# Nanobody design against a Streptosporangium anti-sigma factor

The target was an anti-sigma regulatory factor (Ser/Thr protein kinase) from Streptosporangium, possibly one domain of it: MYEQSLPGAPASIRGAQEWIRSVASAHHPSLTKDAGEVIGELMAIAIRRTPKDGTIHLKATTSDEGLKVEIQDPGQAFEPTGTEWAQVSTLVWSARSSGNAGGHLTEVEIRAQQATPA

The starting binder was a nanobody (VHH): EVQLVESGGGLVQPGGSLRLSCAASDYISSFNSMGWYRQAPGKGREFVAAIFRGGSTLYADSVKGRFTISRDNSKNTVYLQMNSLRAEDTAVYYCAANRRGKGGKLYWGQGTQVTVSS

The site centred on a helical stretch of the target bearing Trp85, Ser89 and Thr90, which led through Val92 into a strand running from Trp93 past Arg96. The nanobody laid CDR2 along that strand and met the helix with CDR1, CDR3 and framework residues. Numbering is sequential along each chain and follows no antibody scheme.

All structures and changes in binding described here were computed, and none was measured. Each step mutated the best nanobody so far, called the parent sequence, and was compared with it.

## 1. Ala50Arg, Phe52Ile and Leu58Pro

In CDR2, Ala50 grazed target Ser89, Phe52 packed against target Ser89 and Val92 through Ala95, and Leu58 lay on target Trp85 and Ala95. Predicted binding was reduced, and no reliable pose emerged. A crowded charge, a lost ring or a backbone constrained by proline could each have been responsible.

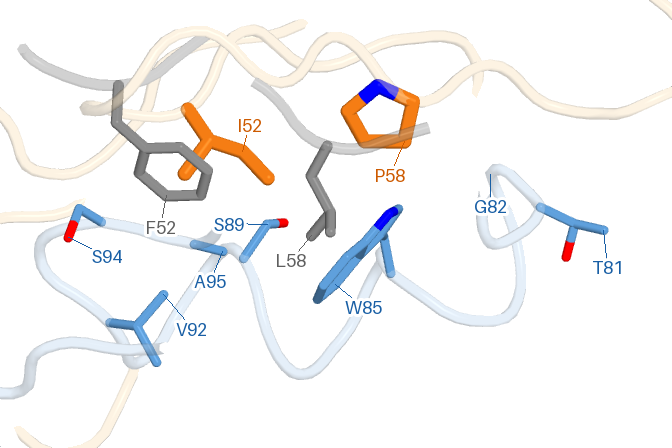
Phe52Ile and Leu58Pro are shown near target Trp85, Ser89, Val92 and Ala95, with old side chains gray, new ones orange and target residues blue. Each close-up shows one of several predicted models, with close polar atoms joined by dashes; the text goes by what most predictions agree on, which may be fewer bonds.

## 2. Ser56Trp and Tyr59Trp

Ser56 in CDR2 hydrogen-bonded to the backbone of target Ala95 and touched target Arg96, while Tyr59 made a backbone hydrogen bond to target Trp85. The pair came out behind in the prediction, with an uncertain placement. Tryptophan may have been too bulky beside the strand, though neither mutation was tested alone.

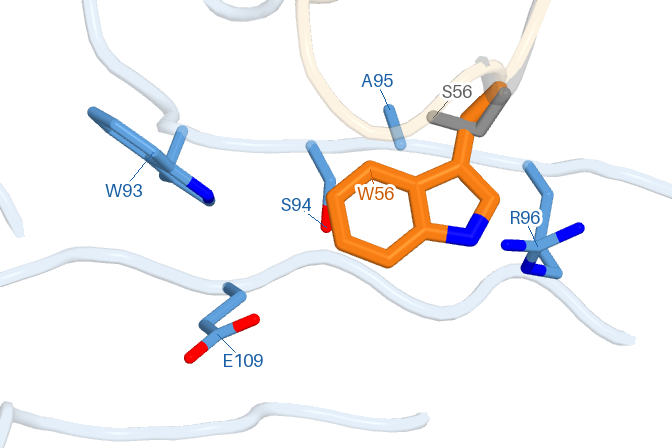
Ser56Trp is laid onto the parent's pose beside target Ser94, Ala95 and Arg96.

## 3. Arg99Gln

Arg99 in CDR3 had no persistent contact with the target. The predicted effect of glutamine was negative, and the complex could not be modelled with confidence. The contacts did not explain the loss.

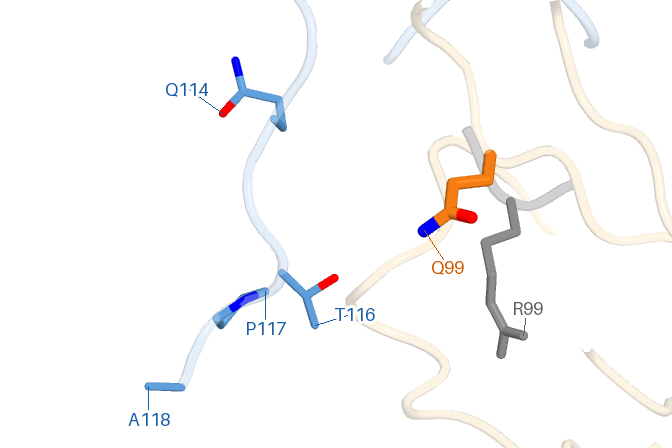
Arg99Gln is shown with target Gln114, Thr116, Pro117 and Ala118.

## 4. Phe52Asp

The ring of Phe52 in CDR2 bridged target Ser89 and the stretch from Val92 to Ala95. Aspartate was predicted to diminish binding and gave no dependable pose. It probably removed broad packing while placing a charge where shedding water was costly.

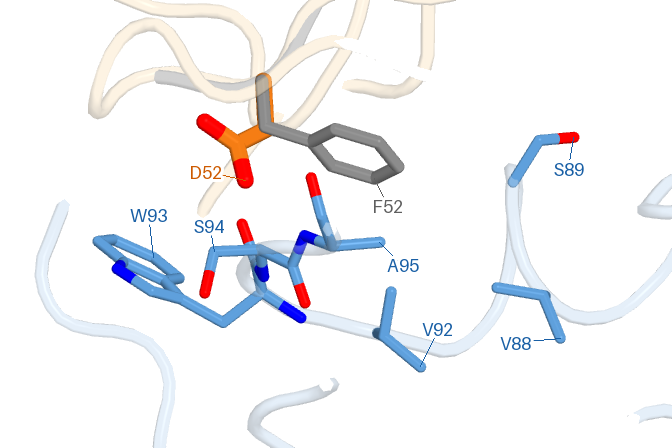
Phe52Asp is overlaid on the parent's pose among target Ser89, Val92, Trp93 and Ala95.

## 5. Tyr59Arg and Leu106His

Tyr59 bonded through its backbone to target Trp85, and Leu106 in CDR3 rested on target Thr90. Together the mutations reduced predicted binding. With no trustworthy pose and both changes made at once, the cause remained open.

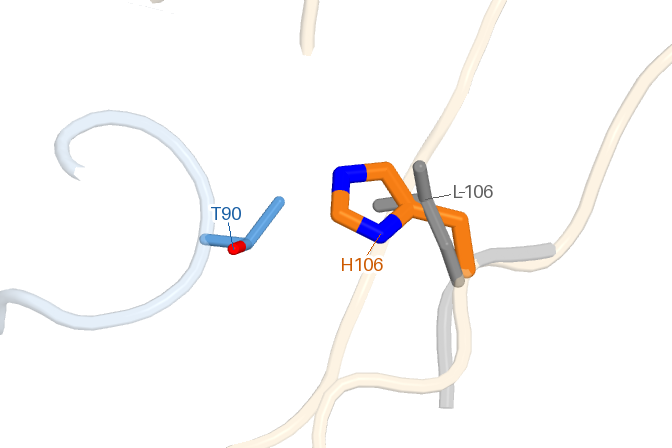
Leu106His is laid onto the parent's pose next to target Thr90.

## 6. Arg53Ile, Gly54Ser and Asn98Phe

In CDR2, Arg53 packed against target Trp93 and Gly54 had no steady partner. Asn98 in CDR3 just brushed target Thr90. The predicted effect was strongly positive, and this variant became the parent sequence.

The pose shifted. Ile53 kept the contact with target Trp93, while Ser54 made hydrogen bonds to that residue's backbone, including one from its own backbone, and packed against it and target Ser94. Phe98 settled on target Ser89. Elsewhere, binder Asn32 gained a bond to the backbone of target Ser89, binder Tyr37 lost its bond to that serine, and binder Phe52 traded target Trp93 for Val88. Better pairing with the strand and added cover over the helix plausibly helped, but this step could not apportion the credit.

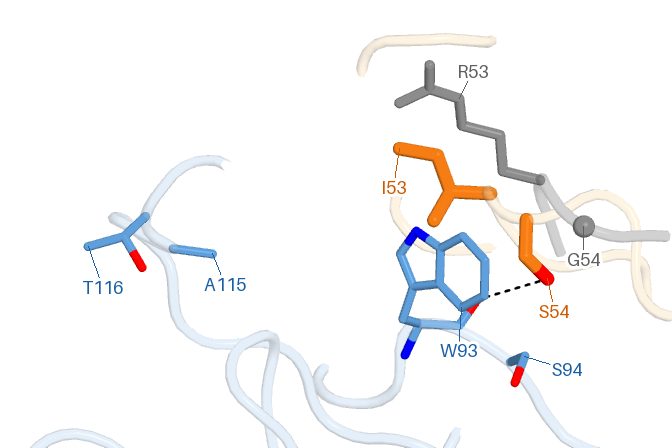
Arg53Ile and Gly54Ser are shown beside target Trp93 and Ser94.

## 7. Leu58Val

Leu58 in CDR2 now touched target Phe78, Trp85, Arg96 and Ser97. Valine came out far behind in the prediction, without a reliable pose. Its shorter reach may have loosened the packing in this particular parent.

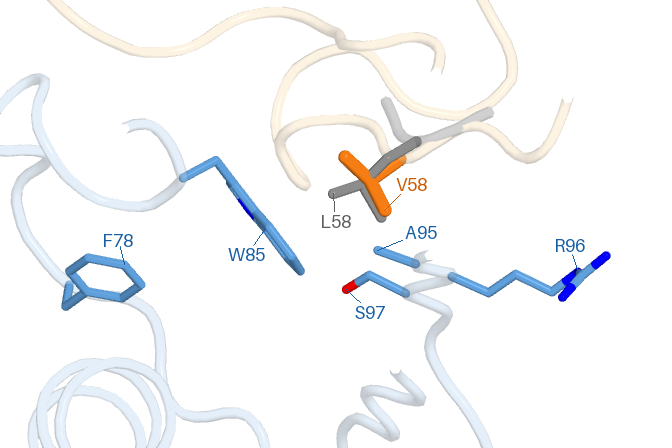
Leu58Val is shown with target Phe78, Trp85, Arg96 and Ser97.

## 8. Ser54His

Ser54 in CDR2 hydrogen-bonded to the backbone of target Trp93 and nestled against target Ser94. With histidine, predicted binding was greatly reduced and the placement became uncertain. The ring probably could not fit where a small hydroxyl had approached the strand.

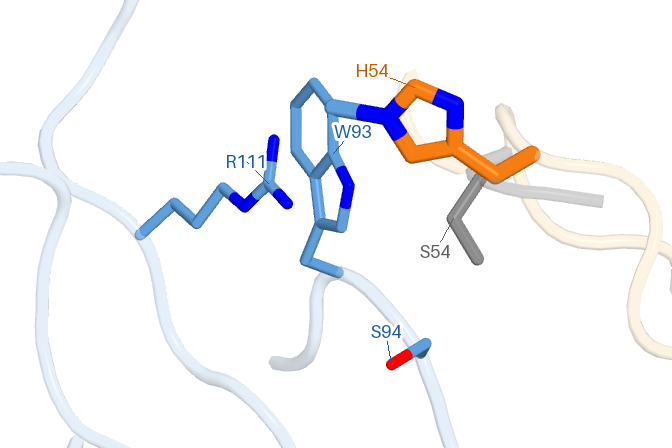
Ser54His is shown near target Trp93, Ser94 and Arg111.

## 9. Tyr59Leu and Phe98Leu

Tyr59 only skimmed target Phe78 and Ser97, while Phe98 packed against target Ser89. The double mutation was predicted to diminish binding sharply, and no convincing complex formed in the model. Leucine kept a nonpolar surface at both sites, so the loss of either ring's shape may have mattered.

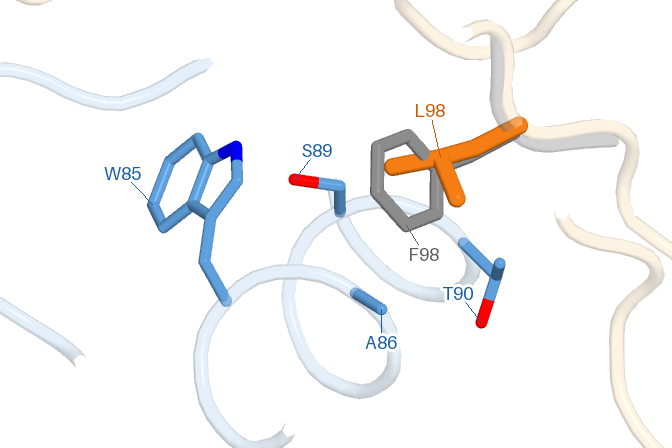
Phe98Leu is shown with target Trp85, Ala86, Ser89 and Thr90.

## 10. Phe52Thr

Phe52 lay against target Val88, Val92, Ser94 and Ala95. The predicted effect of threonine was strongly negative, again with no dependable pose. Isoleucine (among other mutations), aspartate and threonine had now all lost here, suggesting a need for a large aromatic surface.

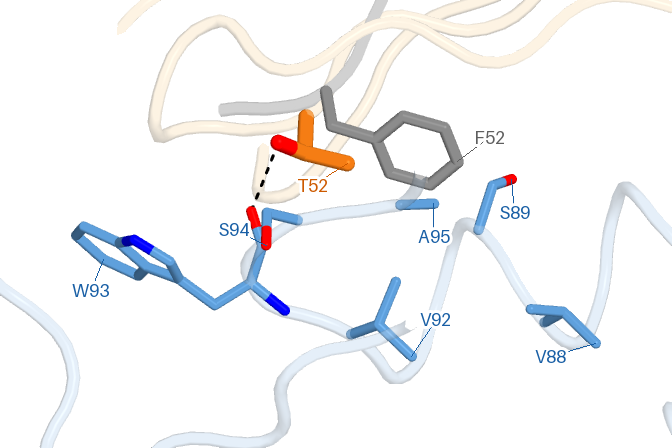
Phe52Thr is shown among target Val88, Val92, Ser94 and Ala95.

## 11. Phe98Asn

This mutation restored the original CDR3 residue in place of the ring lying on target Ser89. It came out behind in the prediction.

Asn98 hydrogen-bonded to target Ser89 and packed against it and target Thr90. However, binder Ser33 lost its bond to the target Ser89 backbone, binder Asn32 left target Thr90, and binder Phe52 left target Val88. The reversal isolated a contribution from Phe98, which apparently seated the neighbouring loops better than a polar side chain did.

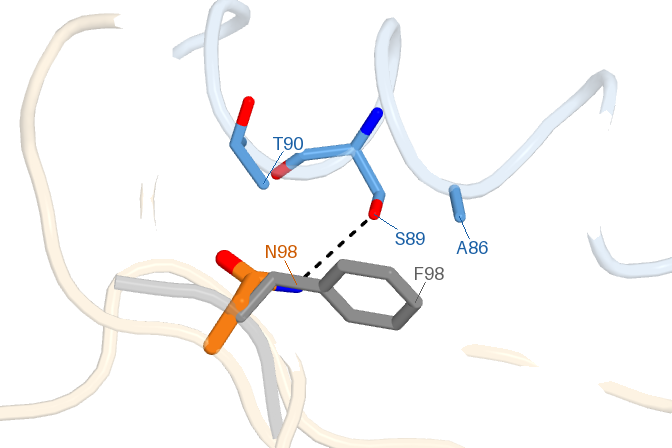
Phe98Asn is shown beside target Ala86, Ser89 and Thr90.

## 12. Arg100Ser

Arg100 in CDR3 formed a salt bridge with target Asp34. Serine greatly reduced predicted binding and left the pose unresolved. It had neither the charge nor the reach to keep that bridge, the likely source of the loss.

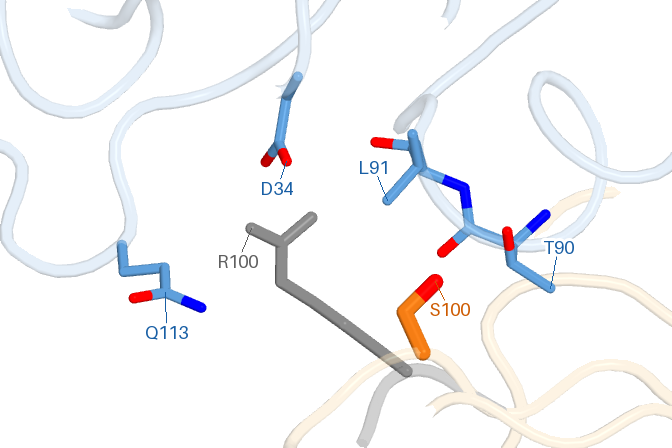
Arg100Ser is overlaid on the parent's pose near target Asp34, Thr90 and Leu91.

## 13. Ser33Ala

Ser33 in CDR1 hydrogen-bonded to the backbone of target Ser89. Alanine was predicted to boost binding and was carried forward.

Ala33 packed against the same serine. Binder Tyr37 gained a bond to the backbone of target Glu84, binder Glu46 reached target Pro80, and binder Phe98 reached target Ala86. Binder Asp61 and Ser62 lost contacts with target Phe78 and Glu79, respectively. Dropping the hydroxyl may have allowed a closer fit on the helix, worth more than the hydrogen bond.

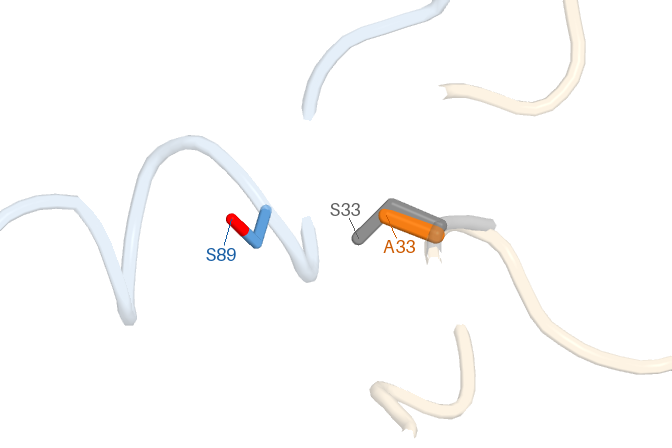
Ser33Ala is shown against target Ser89.

## 14. Leu58Val

In the new parent sequence, Leu58 touched target Trp85, Arg96 and Ser97. The predicted effect of valine was strongly negative.

Val58 kept target Trp85 and Arg96 but exchanged Ser97 for Ala95, and binder Phe52 lost target Val88. The shorter side chain may have unsettled CDR2 in this background, although such modest changes hardly explained the size of the drop.

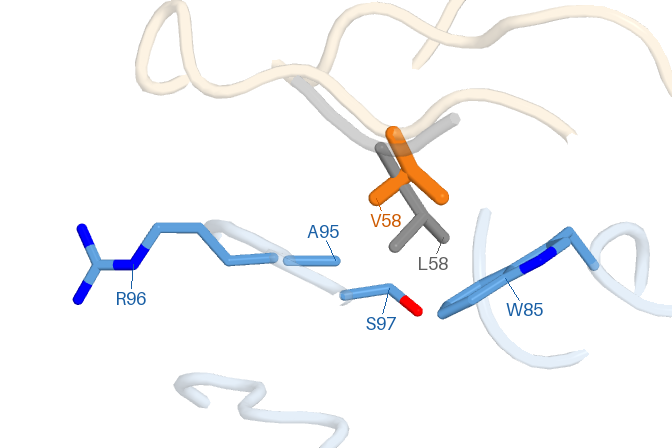
Leu58Val is shown with target Trp85, Ala95, Arg96 and Ser97.

## 15. Ser56Arg

Ser56 touched target Ser94 and hydrogen-bonded to the backbone of target Ala95. Arginine came out far behind in the prediction, with no reliable placement. Like the earlier tryptophan, it was probably too large for this close approach to the strand, and its charge may also have been unwelcome near target Arg96.

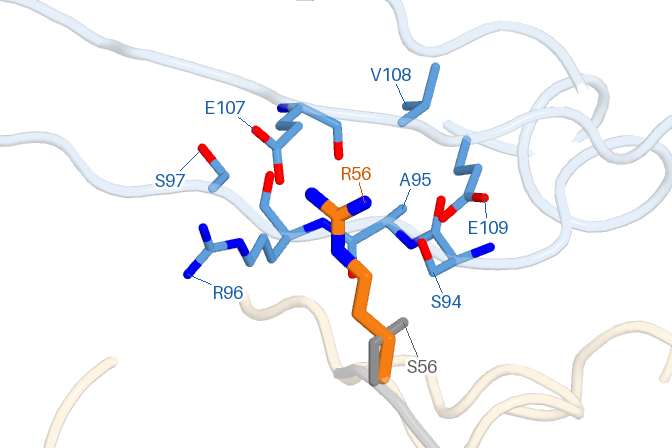
Ser56Arg is laid onto the parent's pose near target Ser94, Ala95, Arg96 and Glu109.

## 16. Leu58Val and Leu106Gln

Leu58 still lay on target Trp85, Arg96 and Ser97, while Leu106 in CDR3 no longer had a steady contact. Predicted binding was improved, and both mutations entered the parent sequence.

Val58 made the same contacts as in step 14, and Gln106 lightly brushed target Ala86, Gln87 and Thr90. Binder Tyr37 moved its bond from the backbone of target Glu84 to that of Ala86, binder Phe47 paired backbones with target Gly82, and binder Phe52 exchanged target Val88 for Trp85. Since valine alone had lost on the same parent, Gln106 made the difference, perhaps by letting the framework settle differently along the helix. Whether it needed Val58 was not tested.

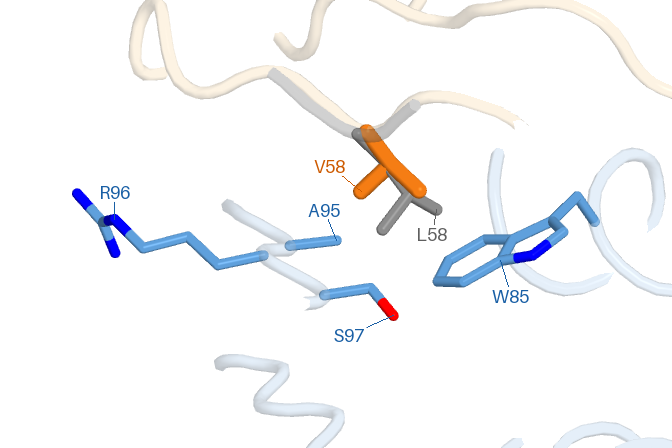
Leu58Val is shown beside target Trp85, Ala95, Arg96 and Ser97.

## 17. Gly101Leu

Gly101 in CDR3 made no lasting contact with the target. Leucine came out ahead in the prediction and was kept.

Leu101 also lacked a steady partner, and the only gain was binder Phe47 packing against target Thr81. Replacing glycine may have stiffened the loop, but the contacts offered no direct explanation.

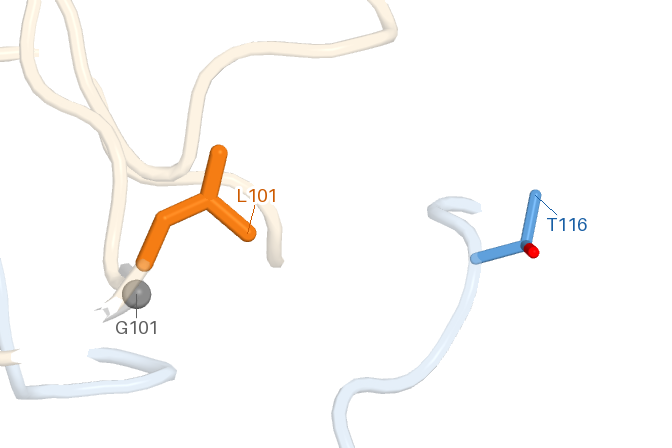
Gly101Leu is shown with target Thr116.

## The final design and the target's preferences

The best design carried Ser33Ala, Arg53Ile, Gly54Ser, Leu58Val, Asn98Phe, Gly101Leu and Leu106Gln. It came out far ahead of the start in the prediction, with a confidently modelled interface.

Its sequence was: EVQLVESGGGLVQPGGSLRLSCAASDYISSFNAMGWYRQAPGKGREFVAAIFISGSTVYADSVKGRFTISRDNSKNTVYLQMNSLRAEDTAVYYCAAFRRLKGGKQYWGQGTQVTVSS

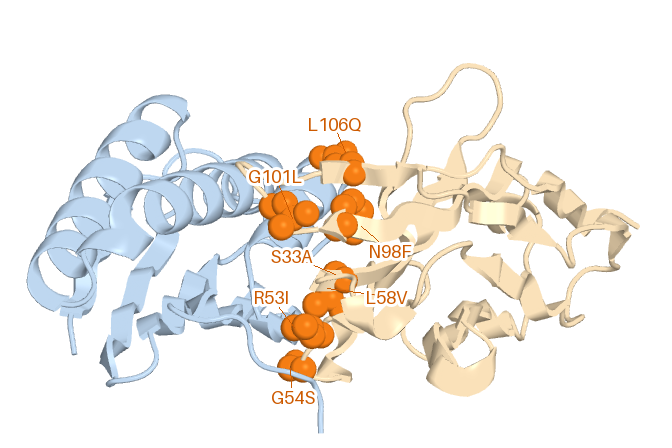
The whole final complex is shown with the target pale blue, the binder pale orange and side chains that differ from the start as orange spheres.

Along the target strand, the predictions favored small polar residues at binder positions 54 and 56, where serines bonded to the backbone of target Trp93 and Ala95. Beside them, binder Ile53 packed on target Trp93, and the aromatic binder Phe52 spanned helix and strand from target Trp85 to Ala95.

Over the helix, they favored nonpolar packing on target Ser89, from a small alanine at binder position 33 and a phenylalanine at 98. Binder Arg100 supplied the long positive side chain that reached target Asp34. Binder Asn32, Tyr37, Phe47, Asp61 and Lys64 added hydrogen bonds in the final model but were never mutated.

The predictions argued against bulk at binder positions 54 and 56, losing the ring at 52 or 98, removing the arginine at 99 or 100, and shortening Leu58 without Gln106. Replacements of binder Tyr59 also lost, though always in company. Gln106 and Leu101 were favored despite little or no direct contact, so the rim of this site deserved attention alongside its centre.